Building a binder for a Bacilli methylase, one step at a time

Our target is a methylase from Bacilli, possibly just one domain of it, and our binder is a small protein of 67 residues. Everything here about structure and binding is calculated; none of it has been measured in a laboratory.

The target's sequence is: MTLTTAQINELLGIKESYKASDRLMEILFDSKEKRESLFKAFLEIEPNLDYDWFHVYFQDEHADRKLKKQDFTPRGITDLLVGLAGASDTYFEATAGTGGIVIQHWWQSPFCYYCVEELSDRAFPFLLFNLAIRNINGTAYHGDSLTQEWENVYELTIGEQFSDITRRGAL

The starting design is: SNVDYERAFEEFKRLVIEVYRELKERYGDSIIAIGEWSVREGEAYIYALNVKVSNTFELVMEVPIRN

Predicted starting complex, target first:
């Protein structure tokens, strides 16, 4: 089941989808309680974590295509890493967008450390949301991968149900 | 030591970014590159996908992790 634009707007308390990114950052950093209440409210409507819920919301043709083509698996490495890897195995992606490929990889390798980078102010709050709701251990860099210039760096640490998010500032 | 792995991982990230840059210059904005890092195997792997032509990541490079 795919979350609709209307459902996402209602959950975020907004009327227009272009306000979503700023509103989401507000909620994510207001308090742990509000962040986790938002995650629980989304999960009550859509319990399936194996895809990026926001691909339709962004109307990104590449994001929609990525979701529809979820049957990729990096050969050999995923089987070995999932069974043996523990916390020291790491996934890296520059230009992660809202995390569509991250989620596809995470579904098969949930114990990996996720290191991701994204420039877009519009996409980045949803990347952060998608990581934290999945209780992912990792680091998200907001800024330009090609120049290595970062606005902020966020650490995600495993919590009881959802990642804790810590802002570290520019590096 | 942690310092050694951190430096090696930063070097690995640069390689993933270079693969991304080269493929993007050649094939356009349809390129995705990812890196997978395995401490147990002592190896790292770079995969790429051109979403206009495939839905399967292809191995581009295997990189030994220096000890």
């Amino acid at each position: 089941m795919t979350l609709t634009t209307a459902q996402i707007n209602e959950l975020l308390g907004i009327k227009e989808s272009y306000k979503a990114s700023d509103r989401l950052m507000e909620i994510l950093f207001d308090s742990k309680e509000k962040r986790e209440s938002l995650f629980k409210a989304f999960l009550e409507i859509e319990p399936n974590l194996d895809y990026d819920w926001f691909h339709v919301y962004f109307q990104d043709e590449h994001a929609d295509r990525k979701l529809k083509k979820q049957d990729f698996t990096p050969r050999g490495i995923t089987d070995l890493l999932v069974g043996l890897a523990g916390a020291s195995d790491t996934y890296f992606e520059a230009t992660a967008g809202t995390g569509g490929i991250v989620i596809q990889h995470w579904w098969q390798s949930p114990f990996c450390y996720y290191c991701v980078e994204e420039l877009s102010d519009r996409a980045f709050p949803f990347l952060l949301f998608n990581l934290a709701i999945r209780n992912i251990n990792g680091t998200a860099y907001h800024g330009d991968s090609l120049t290595q210039e970062w606005e902020n760096v966020y650490e995600l640490t495993i919590g009881e149900q959802f990642s804790d998010i810590t802002r570290r500032g520019a590096l | 030591s942690n310092v050694d792995y951190e430096r090696a991982f930063e070097e690995f990230k640069r390689l993933v970014i270079e693969v991304y840059r080269e493929l993007k210059e050649r094939y356009g904005d349809s390129i995705i590159a990812i890196g997978e890092w395995s401490v147990r195997e002592g190896e790292a792997y770079i995969y790429a996908l051109n979403v206009k032509v495939s839905n399967t990541f292809e191995l581009v490079m295997e990189v030994p992790i220096r000890n």

Let us look at how the starting design sits. Its first helix lies over a strand of the target, with Phe9 against the target's Thr90 and Cys115, and Val16 and Ile17 against the target's Phe92. Lys13 also touches Phe92 and forms a salt bridge with the target's Glu117. Further along the helix, Tyr20 rests on the target's Thr95. The binder's first strand runs beside the same target strand: Gly35 and Trp37 make backbone hydrogen bonds with Phe92 and Thr90. Between them, Glu36 hydrogen-bonds to the target's His105. At the far edge, Ile32 reaches Ile101, and Phe57, on a loop, sits against Phe72 and Ile101. We change this protein in steps, each time working from the best design so far.

The first step makes two substitutions towards the end of the helix, Y20T and R21L. Predicted binding is reduced, so the starting design stays. Before the change, Tyr20 covers the target's Thr95 and Arg21 just reaches Leu146. Afterwards the model finds no settled placement for the binder, so there are no new contacts to read. One likely factor is size: threonine offers much less surface than tyrosine. The two substitutions are not separated, though, so neither can be blamed alone.

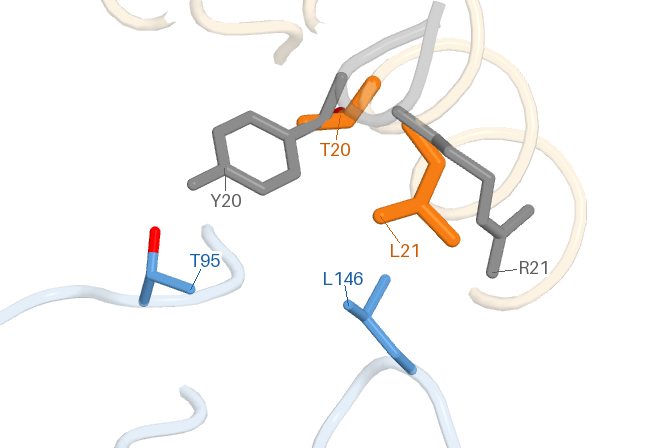
Y20T and R21L laid onto the earlier design's pose, near the target's Thr95 and Leu146, with the old side chains gray, the new ones orange and the target's residues blue. In every panel, a dashed line is a polar contact in that particular model; the text counts only contacts that most of the models share.

Next comes a single substitution on the loop near the binder's end, F57H. The predicted effect is strongly negative, and the starting design is kept. Phe57 lies against two nonpolar target residues, Phe72 and Ile101. With histidine there, the binder no longer has a reliable predicted position. Histidine is still aromatic but more polar than phenylalanine, which probably suits these greasy neighbours less well.

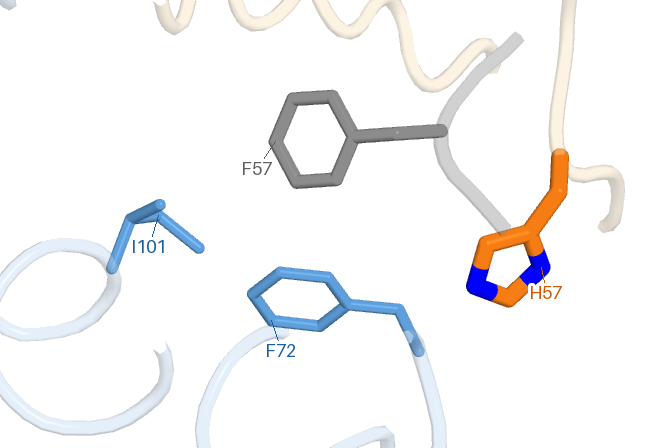
F57H laid onto the earlier design's pose, beside the target's Phe72 and Ile101.

The following step pairs S38H, at the end of the first strand, with F57I, on that same loop. This comes out far behind in the prediction, and again we return to the starting design. Ser38 only grazes the target's Leu81 and Asp89, while Phe57 has the more substantial contacts with Phe72 and Ile101. Once more the predicted placement is lost. Isoleucine is nonpolar but lacks the broad aromatic ring of phenylalanine, and that may matter here. Since Ser38 changes too, the cost cannot be assigned to either residue.

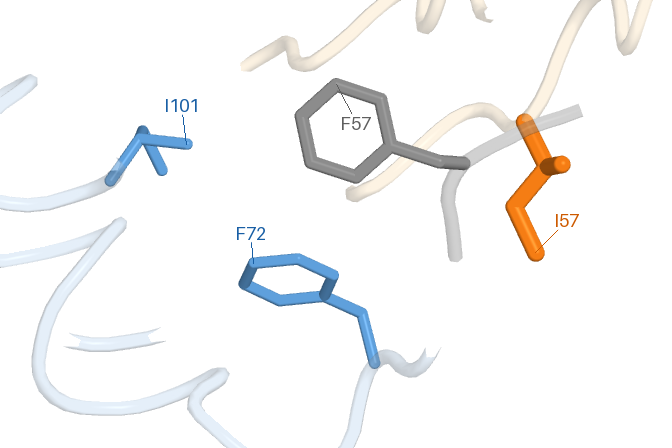
F57I laid onto the earlier design's pose, with the target's Phe72 and Ile101.

Now we move to the middle of the first strand, with A33V. Predicted binding is improved, and the valine design becomes the best design so far. Ala33 makes only a light contact with the target's Glu93. Val33 lightly touches Phe92, Glu93 and Ala94, and the whole binder shifts in its predicted pose. The larger nonpolar side chain may help by offering a little more surface, but these contacts are slim, and they do not fully explain the gain.

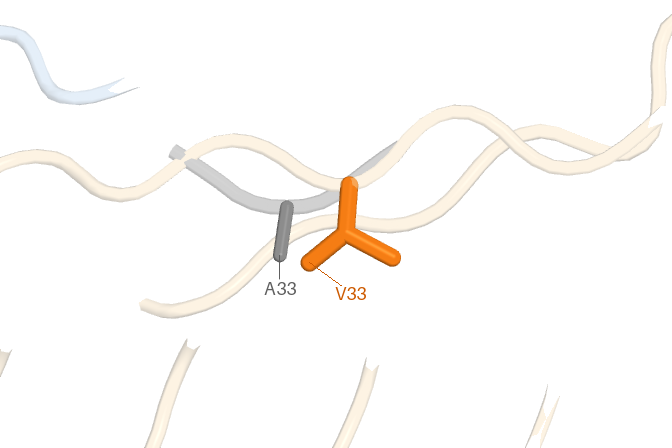
A33V on the binder's first strand, with no target residue close enough to be drawn.

With Val33 in place, the next step changes two loop residues, R40F and T56N. The prediction puts this far behind, so the Val33 design is carried on unchanged. Arg40 lies against the target's Leu81, and Thr56 against its Asp71. In the double variant, neither replacement can be placed with confidence. R40F removes a positive charge and T56N swaps one polar side chain for another, but the contacts give no clear reason for so large a loss, nor do they tell us which substitution causes it.

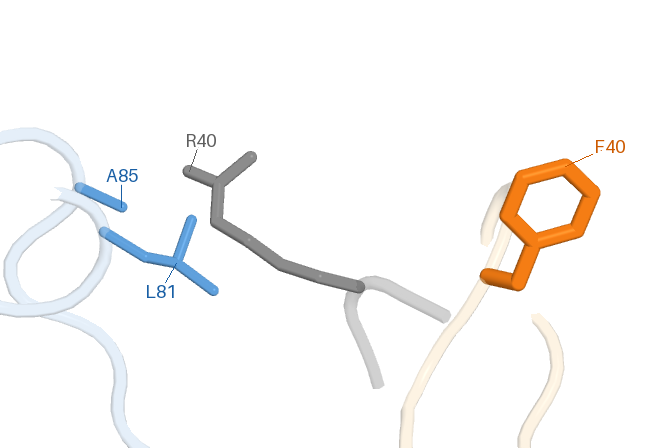
R40F laid onto the earlier design's pose, near the target's Leu81 and Ala85.

We go next to another loop, with V51P. Predicted binding is improved, and the design now carries Val33 and Pro51. Val51 has no lasting contact with the target, and Pro51 manages only a light touch on Gln70. The larger changes are elsewhere, as the pose shifts. Phe12 now meets the target's Phe92, and the side chain of Arg21 lies along Leu146 and hydrogen-bonds to its backbone. In exchange, Ile34 leaves Phe72, Ser38 loses a hydrogen bond to Asp89, and Tyr45 leaves Arg75. Proline is more rigid than valine, so a steadier loop is one possible reason, though the contacts cannot prove it.

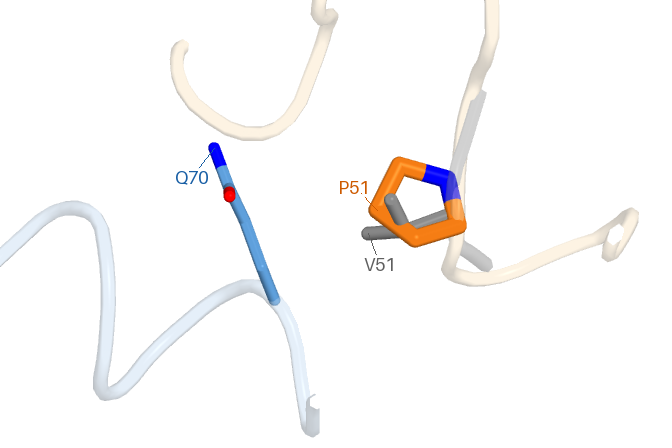
V51P, with the old binder laid onto the new pose, near the target's Gln70.

The next step substitutes two neighbours at the start of the first strand, I31A and I32V. Predicted binding is unchanged, and the best design so far keeps both isoleucines. Residue 31 has no steady contact with the target before or after. At position 32, isoleucine sits on Phe72, while valine sits on Ile101. Tyr47 loses its hydrogen bond to the backbone of Ala85, and Phe57 loses a contact with Leu80. Valine is still nonpolar, which may be enough for this nonpolar patch.

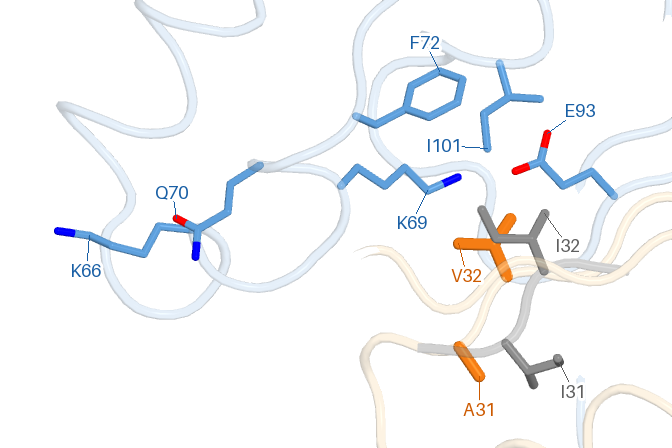
I31A and I32V, among target residues including Phe72, Glu93 and Ile101.

The valine is then tried by itself, as I32V. There is again no real change in the prediction, so Ile32 remains. The contact moves from Phe72 to Ile101 just as before. The pose shifts, Glu36 leaves Ser88, and Tyr47 gives up both Leu84 and its hydrogen bond to the backbone of Ala85. Side by side, the two steps suggest that position 32 accepts either nonpolar side chain, and that alanine at position 31 makes little further difference.

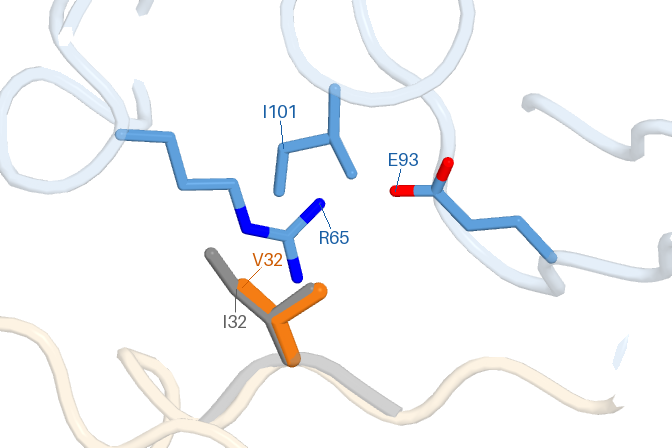
I32V, with the old binder laid onto the new pose, near the target's Arg65, Glu93 and Ile101.

Two tryptophans come next, I31W and G35W. The predicted effect is strongly negative, and we go back to the design with Val33 and Pro51. Ile31 has no steady contact to lose. Gly35, however, sits mid-strand and shares backbone hydrogen bonding with the target's Phe92. The variant has no dependable predicted pose. A bulky side chain where glycine has none could well crowd this close pairing, but both positions change at once, so that remains a suspicion.

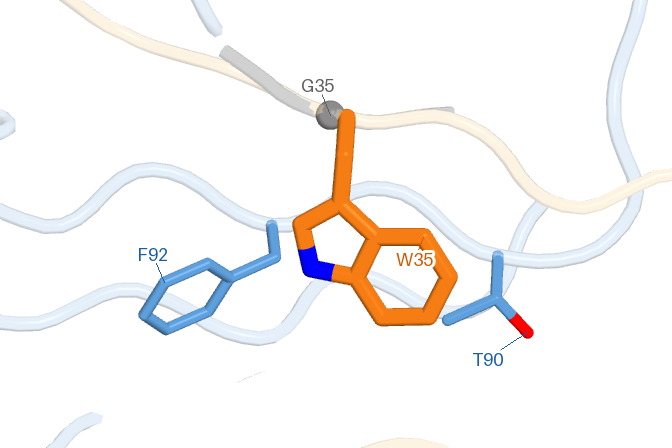
G35W laid onto the earlier design's pose, with the target's Thr90 and Phe92.

Here we combine a helix substitution, I17W, with a loop substitution, N55L. Predicted binding is reduced, and neither is kept. Trp17 actually touches more of the target than Ile17 did: Phe92, Ala94, Asp144 and Leu146, with a hydrogen bond to Glu117. Yet Lys13 loses its salt bridge with that same Glu117, Tyr20 leaves Leu146, and Arg21 loses its hydrogen bond to Leu146's backbone. On the loop, Asn55 gives up a backbone hydrogen bond with Leu80. The bulk of tryptophan may be displacing its neighbours, though N55L could also contribute to the loss.

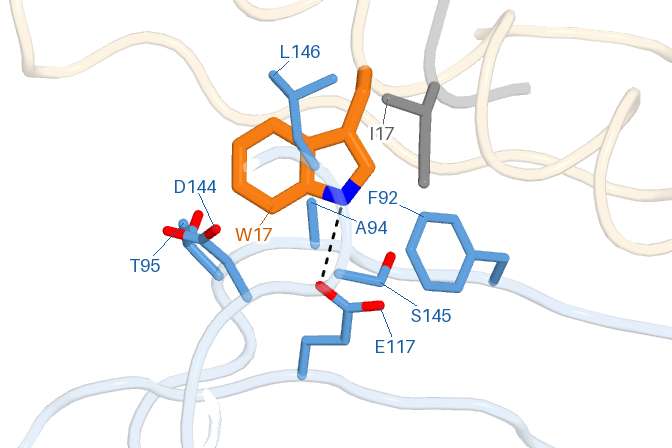
I17W, with target residues including Phe92, Glu117, Asp144 and Leu146.

The next pair is I31Y, at the start of the strand, and V39S, just past its end. This comes out ahead in the prediction, and both substitutions join Val33 and Pro51 in the best design so far. Tyr31, like Ile31, finds no steady partner on the target. Val39 lies against Asp89 and hydrogen-bonds to it through its backbone. Ser39 keeps the backbone bond and adds one from its side chain. A polar side chain plausibly suits the charged Asp89 better than valine does, but the share owed to Tyr31 is unknown.

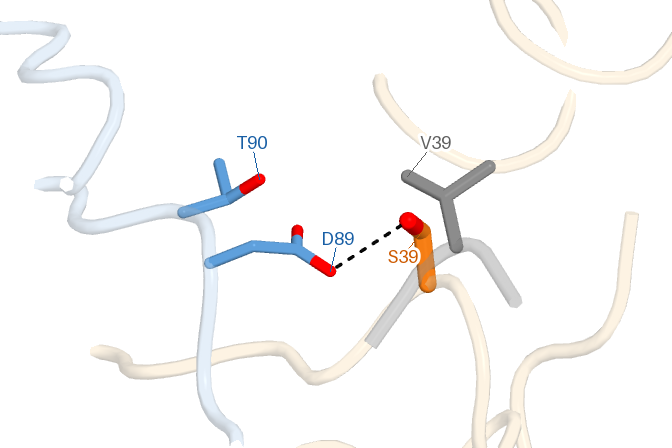
V39S, beside the target's Asp89 and Thr90.

At the start of the binder's third strand we now try E58K. Predicted binding is unchanged, and Glu58 stays. This is a full reversal of charge, yet neither glutamate nor lysine has a steady contact with the target. That absence is probably why the prediction hardly responds.

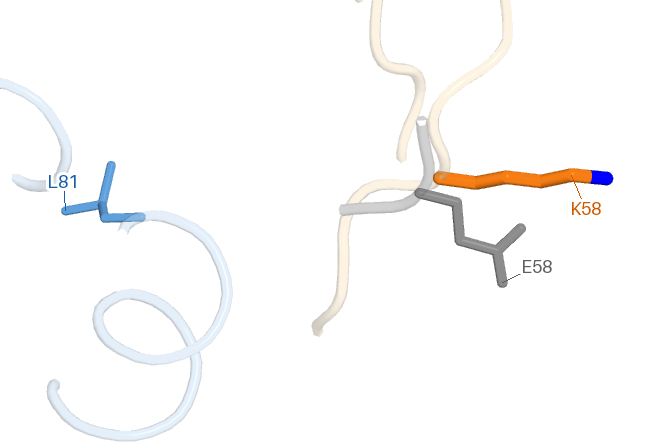
E58K, with the target's Leu81 nearby.

We return to the heart of the interface with F9Y, on the helix, and E36W, on the first strand. The prediction falls far behind, and both original residues are retained. Tyr9 holds the same contacts as Phe9, with Thr90 and Cys115. Position 36 changes much more. Glu36 touches Ser88 and His105 and hydrogen-bonds to His105; Trp36 turns instead to Pro74 and Asp89. The pose shifts, and neighbouring Trp37 loses its backbone hydrogen bond with Asp89 and its packing on Thr90. Tryptophan cannot replace glutamate's negative charge beside His105, which may be part of the cost, but the two substitutions were not tested apart.

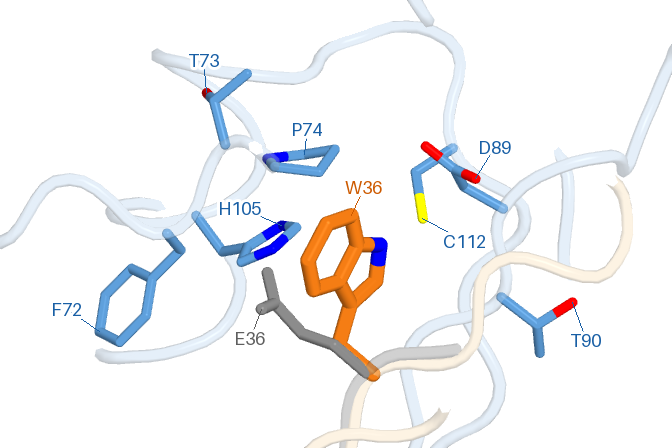
E36W, with the old binder laid onto the new pose, near target residues including Pro74, Asp89 and His105.

On the second strand, the next substitution is Y45H. The prediction shows no meaningful difference, so Tyr45 is kept. Tyr45 leans on the target's Ala85, whereas His45 has no steady contact. Meanwhile Ser38 gains a side-chain hydrogen bond to the backbone of Ala87. That gain may offset the lost contact, and in any case position 45 seems to carry little of the predicted binding.

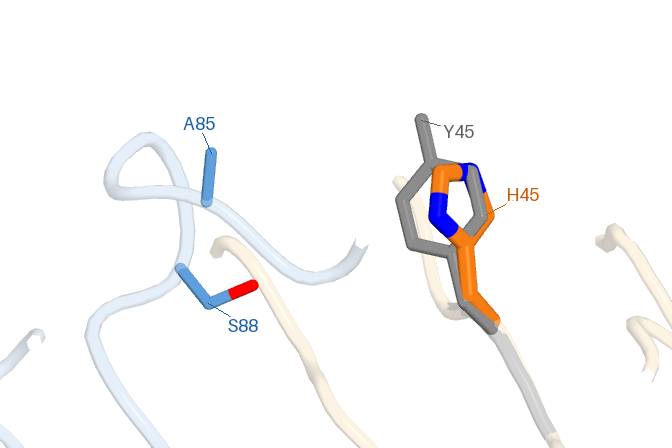
Y45H, near the target's Ala85 and Ser88.

Two residues further along the same strand comes Y47L. Here predicted binding is reduced, and Tyr47 remains. This is not obvious locally: Tyr47 only brushes Leu84, while Leu47 makes a fuller contact with Leu81. The losses lie on the helix, where Phe12 leaves Phe92 and Arg21 gives up both its packing on Leu146 and its hydrogen bond to that residue's backbone. Those losses fit the weaker prediction, but the contacts do not show how position 47 brings them about.

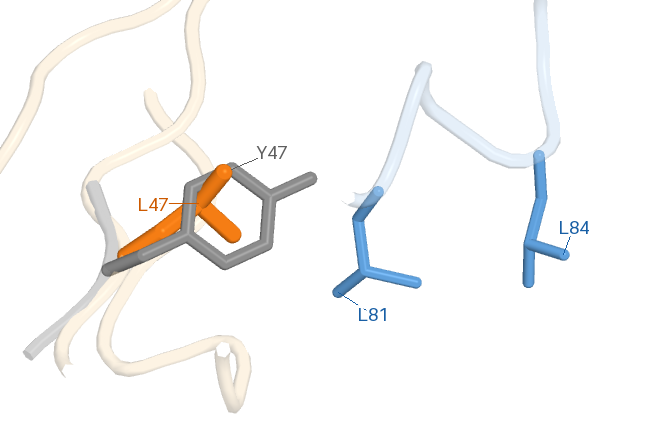
Y47L, with the target's Leu81 and Leu84.

We come back to the loop at position 51, this time with P51W. Predicted binding stays level, and the proline is retained. In the current design Pro51 rests on the target's Phe72. Trp51 has no steady contact, though Phe57 picks up one with Ile77. So the direct contact of Pro51 does not appear essential, and a very different side chain is tolerated.

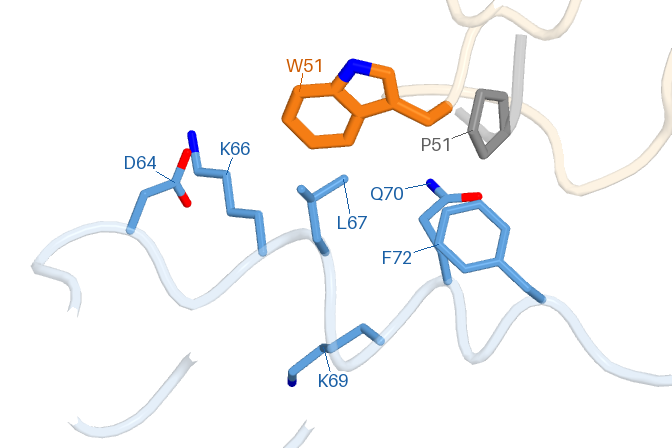
P51W, among target residues including Lys66, Lys69, Gln70 and Phe72.

The same position changes again, now together with its neighbour on the loop: P51G and N55E. The predicted effect is strongly negative, and the best design so far is untouched. Gly51 only skims Phe72, and Glu55 loses the light contacts that Asn55 has with Ile77 and Asp79. Tyr45 also leaves Ala85, while Ile34 gains Leu81. Placing a negative glutamate near the negative Asp79 is a plausible problem, but the glycine may be costly too, and the pair leaves this open.

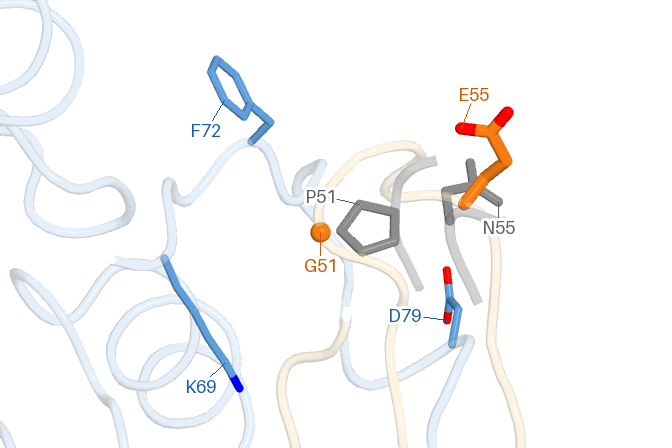
P51G and N55E, near the target's Lys69, Phe72 and Asp79.

Then we have K13G, on the helix, with V33R, on the first strand. This lands far behind in the prediction, and Lys13 and Val33 both stay. Lys13 covers Phe92 and holds the salt bridge with Glu117; Val33 lightly touches Glu93 and Ala94. The variant has no trustworthy predicted pose. Glycine has no side chain with which to make Lys13's contacts, which likely hurts, but the effect of Arg33 cannot be judged separately.

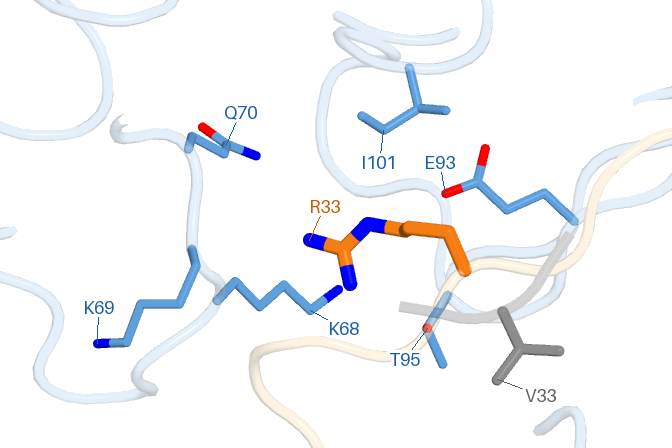
V33R laid onto the earlier design's pose, near target residues including Glu93, Thr95 and Ile101.

That is the last step, and the overall best is the design carrying Tyr31, Val33, Ser39 and Pro51. Its predicted binding is far better than the starting design's, and its predicted pose is a confident one.

The final design is: SNVDYERAFEEFKRLVIEVYRELKERYGDSYIVIGEWSSREGEAYIYALNPKVSNTFELVMEVPIRN

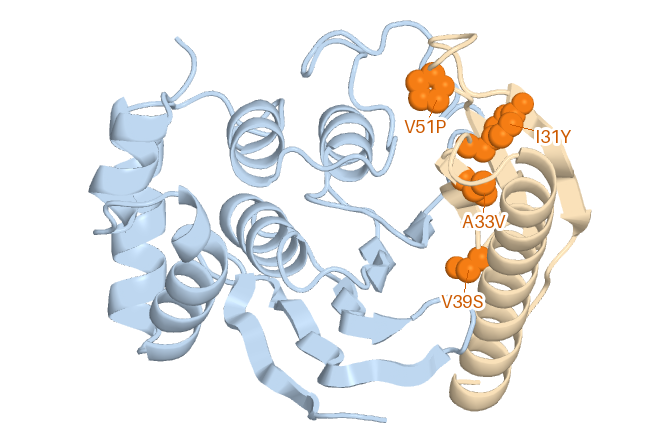
The whole final complex, with the target pale blue, the binder pale orange, and the side chains that differ from the start shown as orange spheres.

What, then, does this target want from a binder? The predictions favor a nonpolar helix face over Phe92, supplied here by Phe12, Val16 and Ile17, with Phe9 on Thr90 and Cys115. Within that face they favor a positive residue at 13, able to pair with Glu117. Tyr20 and Arg21 are worth keeping together at the helix's end, near Thr95 and Leu146. A larger side chain at 17 is no safe bargain, since the Trp17 variant gains contacts and still falls behind, albeit with a second substitution.

Along the first strand, the predictions favor keeping the backbone pairing with the target's strand, and being wary of bulk at Gly35. Position 33 suits a modest nonpolar residue such as valine, position 32 takes isoleucine or valine, and position 36 is best left as glutamate, facing His105. At 39, a small polar residue that can reach Asp89 looks favorable, though its gain arrived together with Tyr31.

At position 57, keep phenylalanine against Phe72 and Ile101: histidine alone is costly, and isoleucine fares no better in company with S38H. Keep Tyr47 as well, even though its own contact is slight. Position 51 accepts proline or tryptophan about equally, while glycine there, combined with Glu55, is a pairing to avoid. Positions 45 and 58 look freer, at least for the single changes tried. Arg40 and Thr56 are safer left alone until each is tested by itself.